Engineer: The binder covers a surface of aromatic and aliphatic side chains, edged with charges, on a DUF4411 domain-containing protein from Methanobrevibacter.

The target is: MKYVVDTSTILAGSQYETYEKEFFPNHWGNFNKLIQEEIIVSTPAVQKEIYARDDKFTTWAKENKNMFIPLSQEVIERGNELSKRFPLWYKTGENKKHWADPEIIAFAKINNIILVTQENWNSESTKEEKYKIPTICEKIGAKCHIKDNFHENVKVKGFQCIDLLELIKREELHNITF

The starting design, a 68-residue minibinder, is: MTKEERLFDQLIIIRDALRAVKKELEEAEDSGNDEDAEELREIIKKLKMAQSIVGAEYVYNLFEIRKQ

In silico complex, binder last:
Amino acid sequence: MKYVVDTSTILAGSQYETYEKEFFPNHWGNFNKLIQEEIIVSTPAVQKEIYARDDKFTTWAKENKNMFIPLSQEVIERGNELSKRFPLWYKTGENKKHWADPEIIAFAKINNIILVTQENWNSESTKEEKYKIPTICEKIGAKCHIKDNFHENVKVKGFQCIDLLELIKREELHNITF
Amino acid sequence: MTKEERLFDQLIIIRDALRAVKKELEEAEDSGNDEDAEELREIIKKLKMAQSIVGAEYVYNLFEIRKQ
Repeated sequence: MKYVVDTSTILAGSQYETYEKEFFPNHWGNFNKLIQEEIIVSTPAVQKEIYARDDKFTTWAKENKNMFIPLSQEVIERGNELSKRFPLWYKTGENKKHWADPEIIAFAKINNIILVTQENWNSESTKEEKYKIPTICEKIGAKCHIKDNFHENVKVKGFQCIDLLELIKREELHNITF
Repeated sequence: MTKEERLFDQLIIIRDALRAVKKELEEAEDSGNDEDAEELREIIKKLKMAQSIVGAEYVYNLFEIRKQ
């Protein structure tokens, strides 16, 4: 496994989103191949967030249930440590139903893999209670490459936070196979 | 109009064409019109190819914008 994806990445194929599946079926077909190859994974809390939303994504999640990797005790403990380090962020977020952010960040950190999210990086002036996934990741040692250029000759490895466009670039999901 | 906007407008046009031709295909299949159905399947194949080409160009343009 190389990438862990959050709910916002999965829902980027929703109607009226930037990467709507009806416009980009080839990209999403290649994305699904990486799920089948166990290169792209997710977590149980993301699965619950998808189920709590109406609709066709629940069916999709059931068809891909093997992508939702059971948590180790180490991941659970790291998630708890995030609540202590970022108490204002955690207090604000825990009021949300089926909030997956602490779990997926801990999962990516412990497994030393790349977290994929559509959440934007916060400015330095943003208050802790409004931090998003990329900001938390960066503060605990991830490289965040959302909207930044990457080295063309450097293979990206280890704990990182990227967006879907960067994943498309790295894995060439835009490539056409006839 | 930006290149991004032009390319997305092309994707909208192709989507609308695919929807229309797929609806005609359903009607041909329901009526047992096998010759029309086969022609419509070929049109859909070509539209899907155009969709993939424009979609790839749209994404390539996003890579170029991000470099700046």

Analyst: Its first helix lies along the target's E22, F23 and F24, while its second also reaches the region from D163 to F178. All structures and outcomes here are computed, not measured.

Engineer: The first round is R15->K + A56->L. Binder R15 rests against target E22 and F23; A56 grazes H27, H174 and I176. Is this likely to hurt?

Analyst: Yes, predicted binding is far worse, with no reliable placement of the binder. Leucine may crowd a tight space, or lysine may replace arginine poorly; the pair cannot be separated.

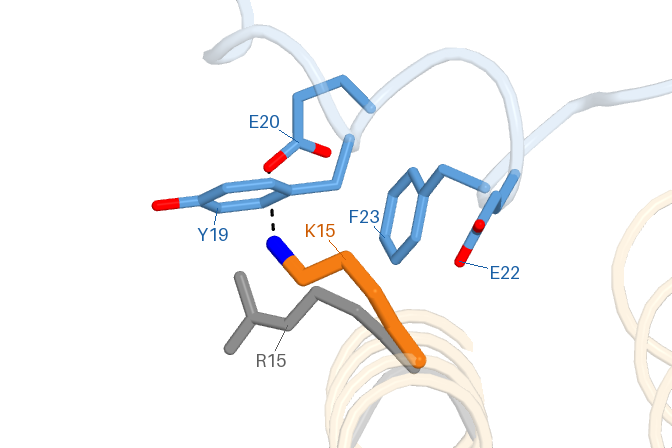
R15->K near target E22 and F23, with the old side chain gray, the new one orange and target residues blue. Here and below, any dashes link polar atoms that lie close in one sampled model; the text goes by what most predictions agree on, which may be fewer bonds.

Engineer: Is G55->H + R66->K favourable? Binder G55 brushes target F24 and H27, while R66 forms a salt bridge with D163 and touches L165.

Analyst: No, it is predicted to be strongly unfavourable, and the complex becomes uncertain. Lysine keeps the charge but has less reach, and histidine adds bulk. Either could be responsible.

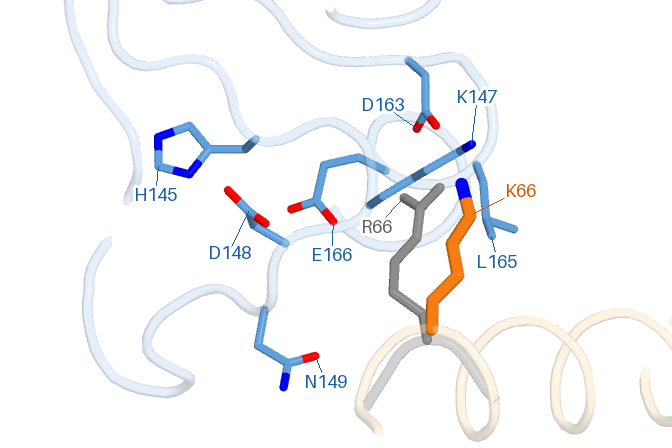
R66->K, overlaid on the earlier pose, near target D163 and L165.

Engineer: How does I12->H + G55->K compare with the working design? Binder I12 touches target F23, and G55 sits by F24 and H27.

Analyst: It probably underperforms by a wide margin. No dependable binding arrangement emerges, perhaps from lost hydrophobic packing, crowding at position 55, or both.

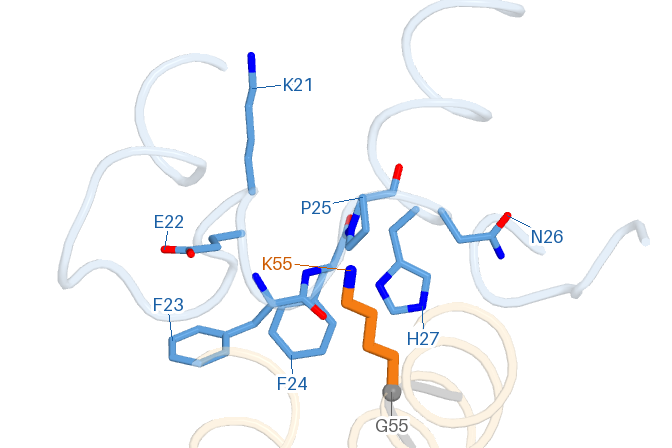
G55->K, overlaid on the earlier pose, near target F24 and H27.

Engineer: Would I regret ordering R66->Q alone, changing the partner of target D163 and L165?

Analyst: Probably; predicted binding falls sharply and the binder has no settled position. Neutral glutamine cannot form the salt bridge, which suggests that this charge pair matters.

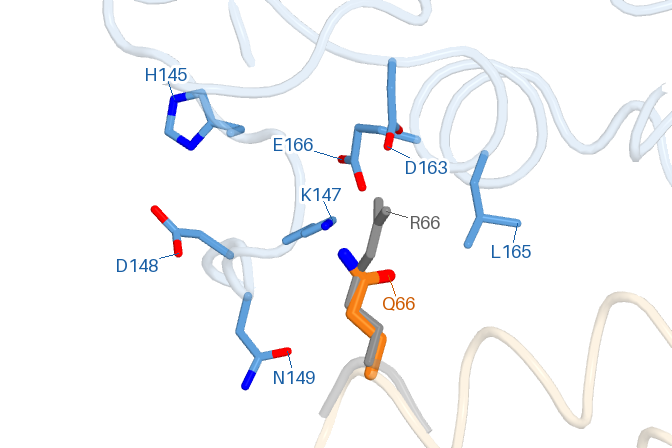
R66->Q, overlaid on the earlier pose, near target D163 and L165.

Engineer: Would F63->A + R66->L loosen the hold? Binder F63 nestles among target L165, I168, K169 and H174, beside the R66 bridge to D163.

Analyst: Yes, the modelled hold is far looser, again without a trustworthy complex. Ring and charge disappear together, so their shares are unknown. The start remains the working design.

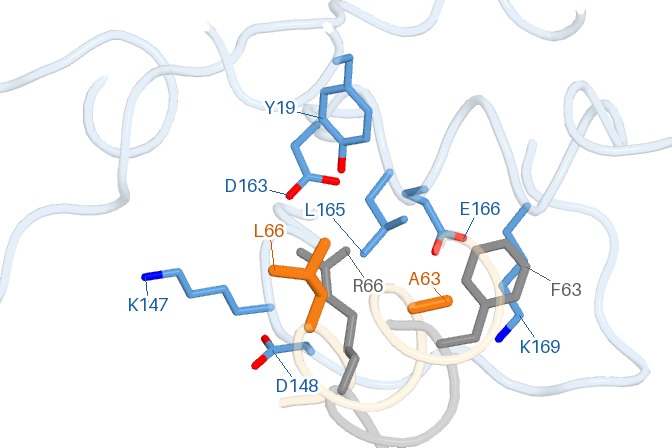
F63->A + R66->L, overlaid on the earlier pose, near target D163, L165 and K169.

Engineer: Is F8->M + K48->Q likely to hurt? Binder F8 touches target F23, and K48 has no lasting contact.

Analyst: No, it should help predicted binding, and both edits enter the working design. M8 still meets F23, and Q48 stays clear of the target. Binder M49 gains target I176, and Q51 gains F23. Flexible methionine may let the helices settle better, but removing the lysine's charge could also contribute.

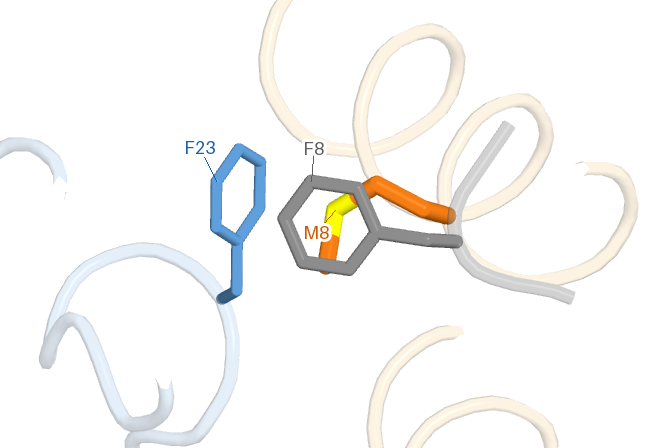
F8->M beside target F23.

Engineer: Is R15->I favourable, where the arginine lies against target E22 and F23?

Analyst: No, the prediction is strongly unfavourable. I15 touches the same residues and binder M8 gains F24, but the second helix loses contacts with target F23, N26 and I176. A short, branched, neutral side chain probably suits the acidic E22 less well.

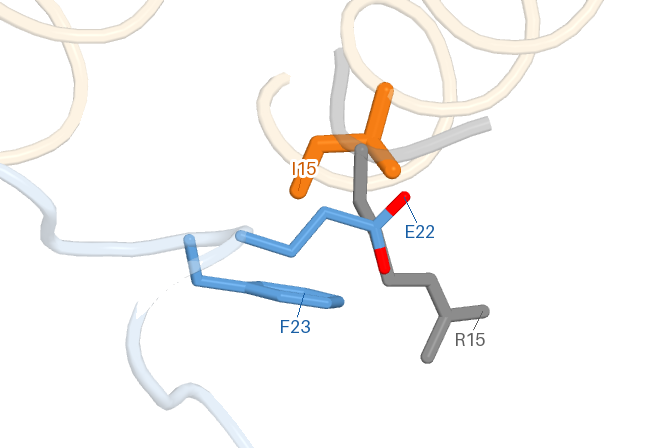
R15->I beside target E22 and F23.

Engineer: How does Y60->E compare? That binder tyrosine has no consistent partner on the target.

Analyst: It probably outperforms the working design, and replaces it. E60 lies against target H174 and hydrogen-bonds to it, although binder M49 lets go of I176. A carboxylate is a natural partner for histidine, so the new bond plausibly explains the gain.

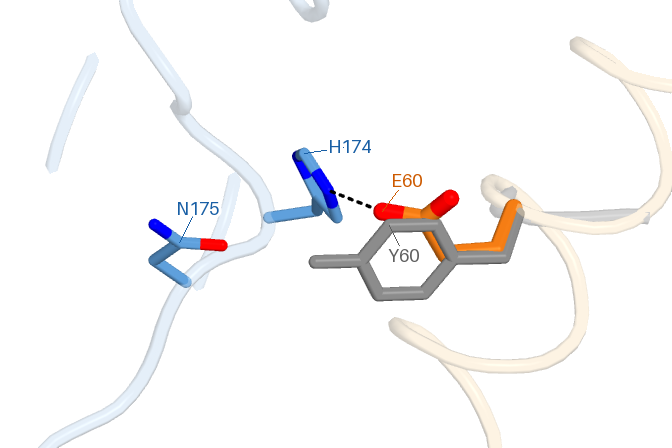
Y60->E near target H174 and N175.

Engineer: Would I regret S52->D? Binder S52 touches target I176.

Analyst: No, predicted binding improves, so it is carried forward. D52 sits against target N26 and leaves I176, while binder I53 and M49 lose I176 and F178, respectively. Aspartate may suit the polar asparagine, though no hydrogen bond appears. Those hydrophobic contacts near the target's end seem dispensable.

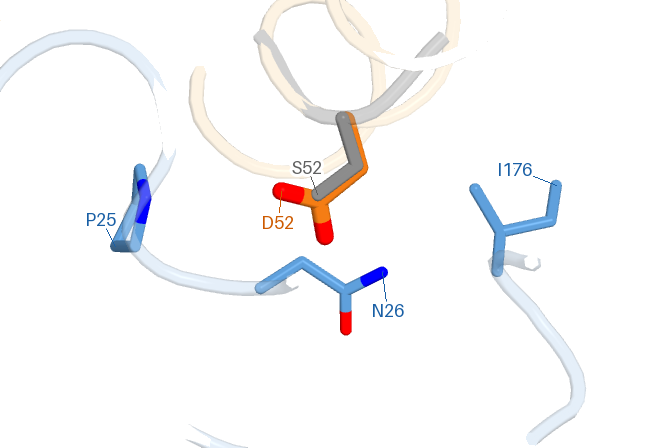
S52->D near target P25, N26 and I176.

Engineer: Would G55->H alone loosen the hold? The glycine now just skims target F24.

Analyst: Yes, the modelled hold loosens greatly. H55 presses against F24, and binder D52 and I53 reach I176, but L62 loses target Y19. The ring probably shifts the helix where glycine permits a close approach, which would also fit the earlier pairs containing H55 or K55.

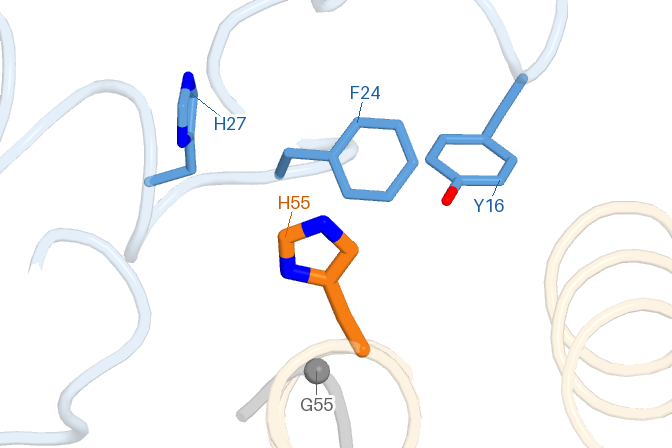
G55->H near target Y16, F24 and H27.

Engineer: Is R15->W likely to hurt, at the contact with target E22 and F23?

Analyst: Yes, predicted binding is worse. W15 keeps both partners and hydrogen-bonds to E22, and binder M8 gains F24. However, binder R19 loses its salt bridge to E22, and L11 loses F23. The bulky ring may disturb its neighbours, and like isoleucine it lacks a positive charge.

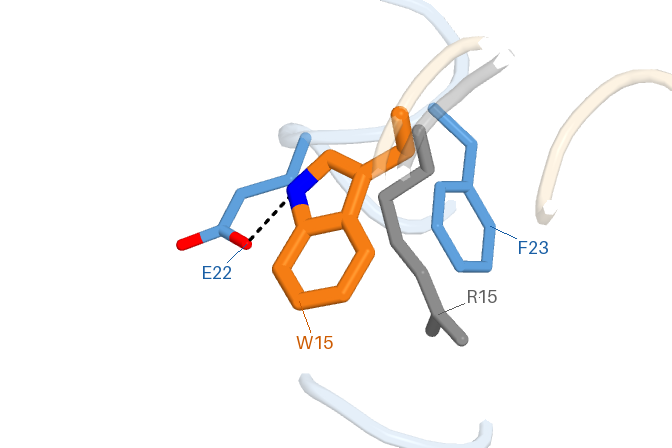
R15->W beside target E22 and F23.

Engineer: Is R6->K + V59->I favourable? Binder R6 makes no sustained target contact, and V59 touches H174.

Analyst: Yes, it is predicted to be favourable, and both join the working design. I59 spans target Y19, F24 and H174, and binder Q51 picks up F23. K6 remains out of contact. Isoleucine's extra carbon plausibly fills space between the rings, though that edit is not isolated.

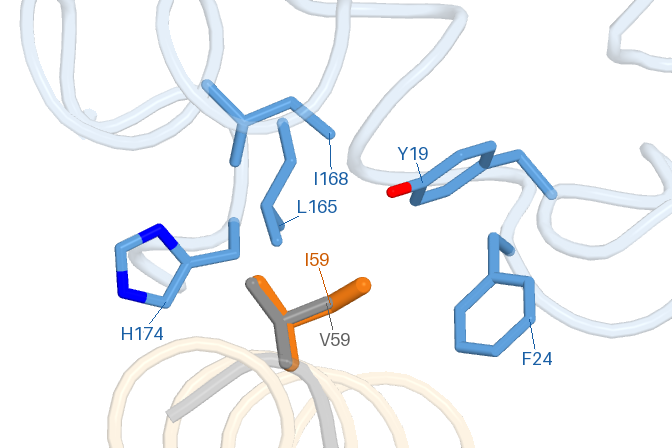
V59->I among target Y19, F24, L165, I168 and H174.

Engineer: How does L62->Q compare? Binder L62 lies against target Y19 and L165.

Analyst: It probably underperforms the working design. Q62 keeps only L165, while binder I59 loses Y19 and Q51 loses F23. A polar amide seems a poorer fit than leucine between these largely hydrophobic side chains.

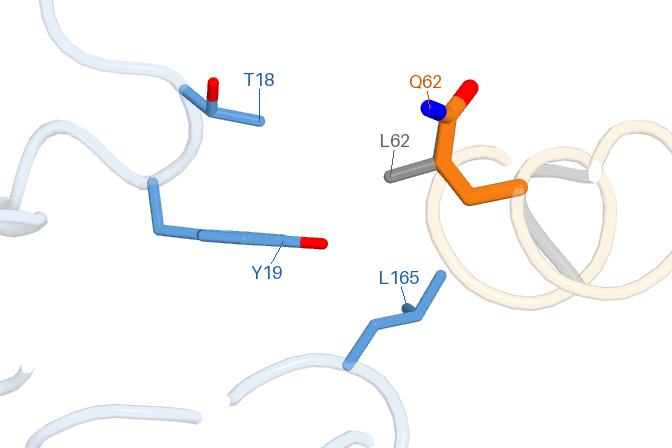
L62->Q near target T18, Y19 and L165.

Engineer: Would I regret F63->Q, changing the ring among target L165, I168, K169 and H174?

Analyst: Probably; predicted binding gets much worse. Q63 retains L165 and K169 but loses I168 and H174. Binder E60 loses its hydrogen bond, and Q51 loses F23. The ring likely both fills this hollow and helps position H174 for E60.

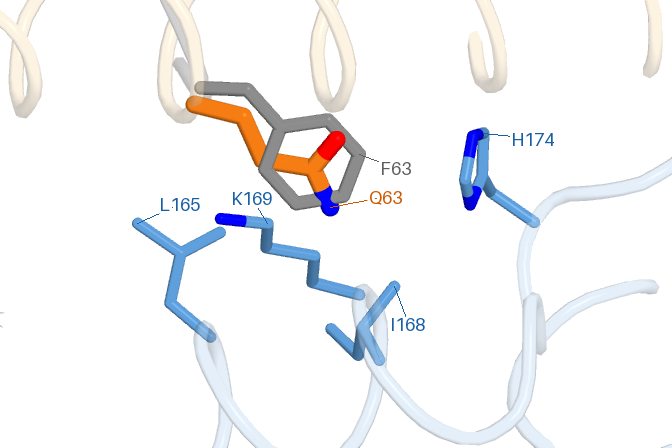
F63->Q among target L165, I168, K169 and H174.

Engineer: Would I59->K + E60->K loosen the hold? Binder I59 contacts target Y19, F24 and H174, and E60 hydrogen-bonds to H174.

Analyst: Yes, the predicted hold is far weaker, and the binder cannot be placed with confidence. Burying a charge among aromatic rings and removing a hydrogen-bond acceptor are both plausible causes.

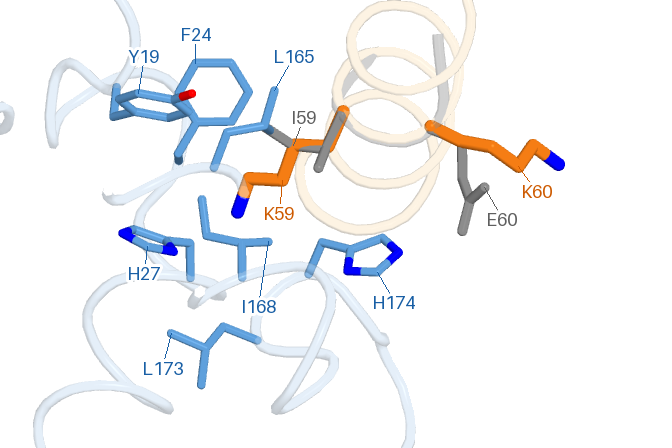
I59->K + E60->K, overlaid on the earlier pose, near target Y19, F24 and H174.

Engineer: Is L11->I + I12->R likely to hurt? Binder L11 meets target F23 and F24, and I12 meets F23.

Analyst: Yes, predicted binding declines. I11 keeps both rings, but R12 scarcely reaches F23, and binder Q51 loses it. Thinner hydrophobic cover over F23 is a likely reason, although the branching of I11 may contribute.

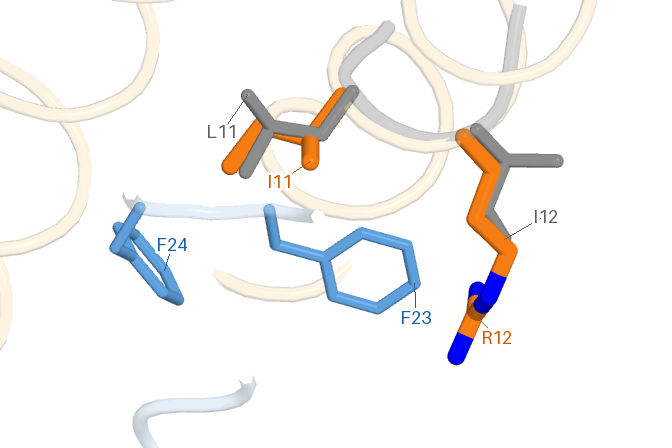
L11->I + I12->R beside target F23 and F24.

Engineer: Is R15->P + L62->R favourable? Binder R15 touches target E22 and F23, and L62 touches Y19 and L165.

Analyst: No, it is predicted to be unfavourable. P15 keeps its neighbours, and R62 adds target T18 and a hydrogen bond to Y19, yet binder L11 and Q51 lose F23. Proline may distort the helix while removing its charge beside E22, or arginine may suit the leucine's site poorly.

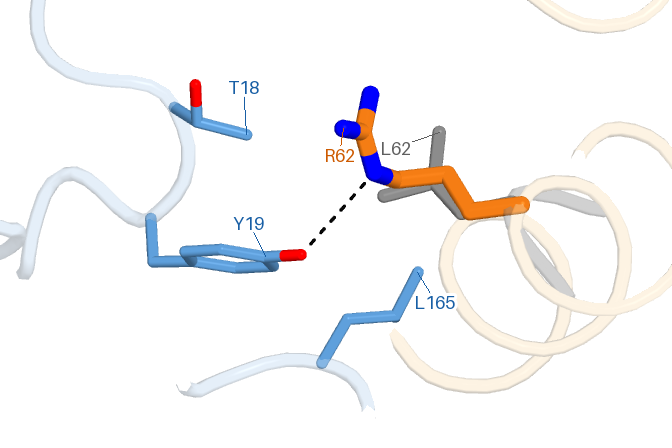
L62->R near target T18, Y19 and L165.

Engineer: Which design comes out best overall?

Analyst: The one carrying R6->K + F8->M + K48->Q + S52->D + V59->I + Y60->E. Its predicted binding is far better than the start's, and its interface is confidently modelled.

Its sequence is: MTKEEKLMDQLIIIRDALRAVKKELEEAEDSGNDEDAEELREIIKKLQMAQDIVGAEYIENLFEIRKQ

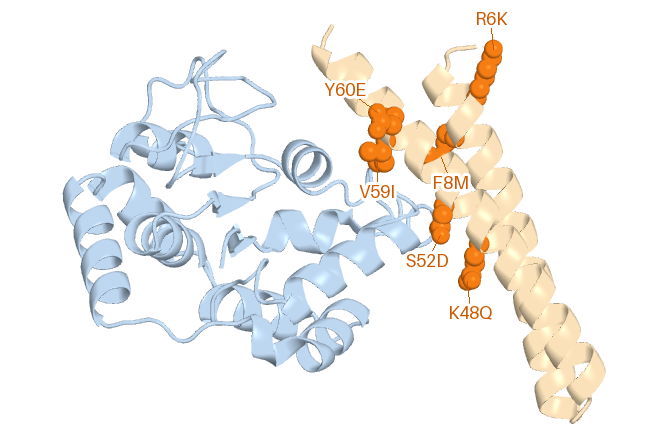
The whole final complex, with the target pale blue, the binder pale orange and side chains that differ from the start as orange spheres.

Engineer: So what does this target want from a binder?

Analyst: The predictions favour a hydrophobic centre with matched polar edges. On the binder, M8, L11, I12 and Y58 cover the target's F23 and F24. I59 and L62 reach target Y19, and position 63 needs a large hydrophobic side chain such as phenylalanine against L165, I168, K169 and H174.

Around that centre, they favour binder arginines at 15 and 19 beside target E22, and at 66 opposite D163. Acidic residues suit position 60, facing H174, and position 52, beside N26, while Q51 hydrogen-bonds to the backbone of E22.

They argue against bulk at binder position 55, polar replacements at 62 or 63, and giving up R15 or R66. Charges at 12 or 59 and leucine at 56 are also suspect, though they appear only in paired edits. A new contact or hydrogen bond is not enough by itself, especially when neighbouring residues lose theirs.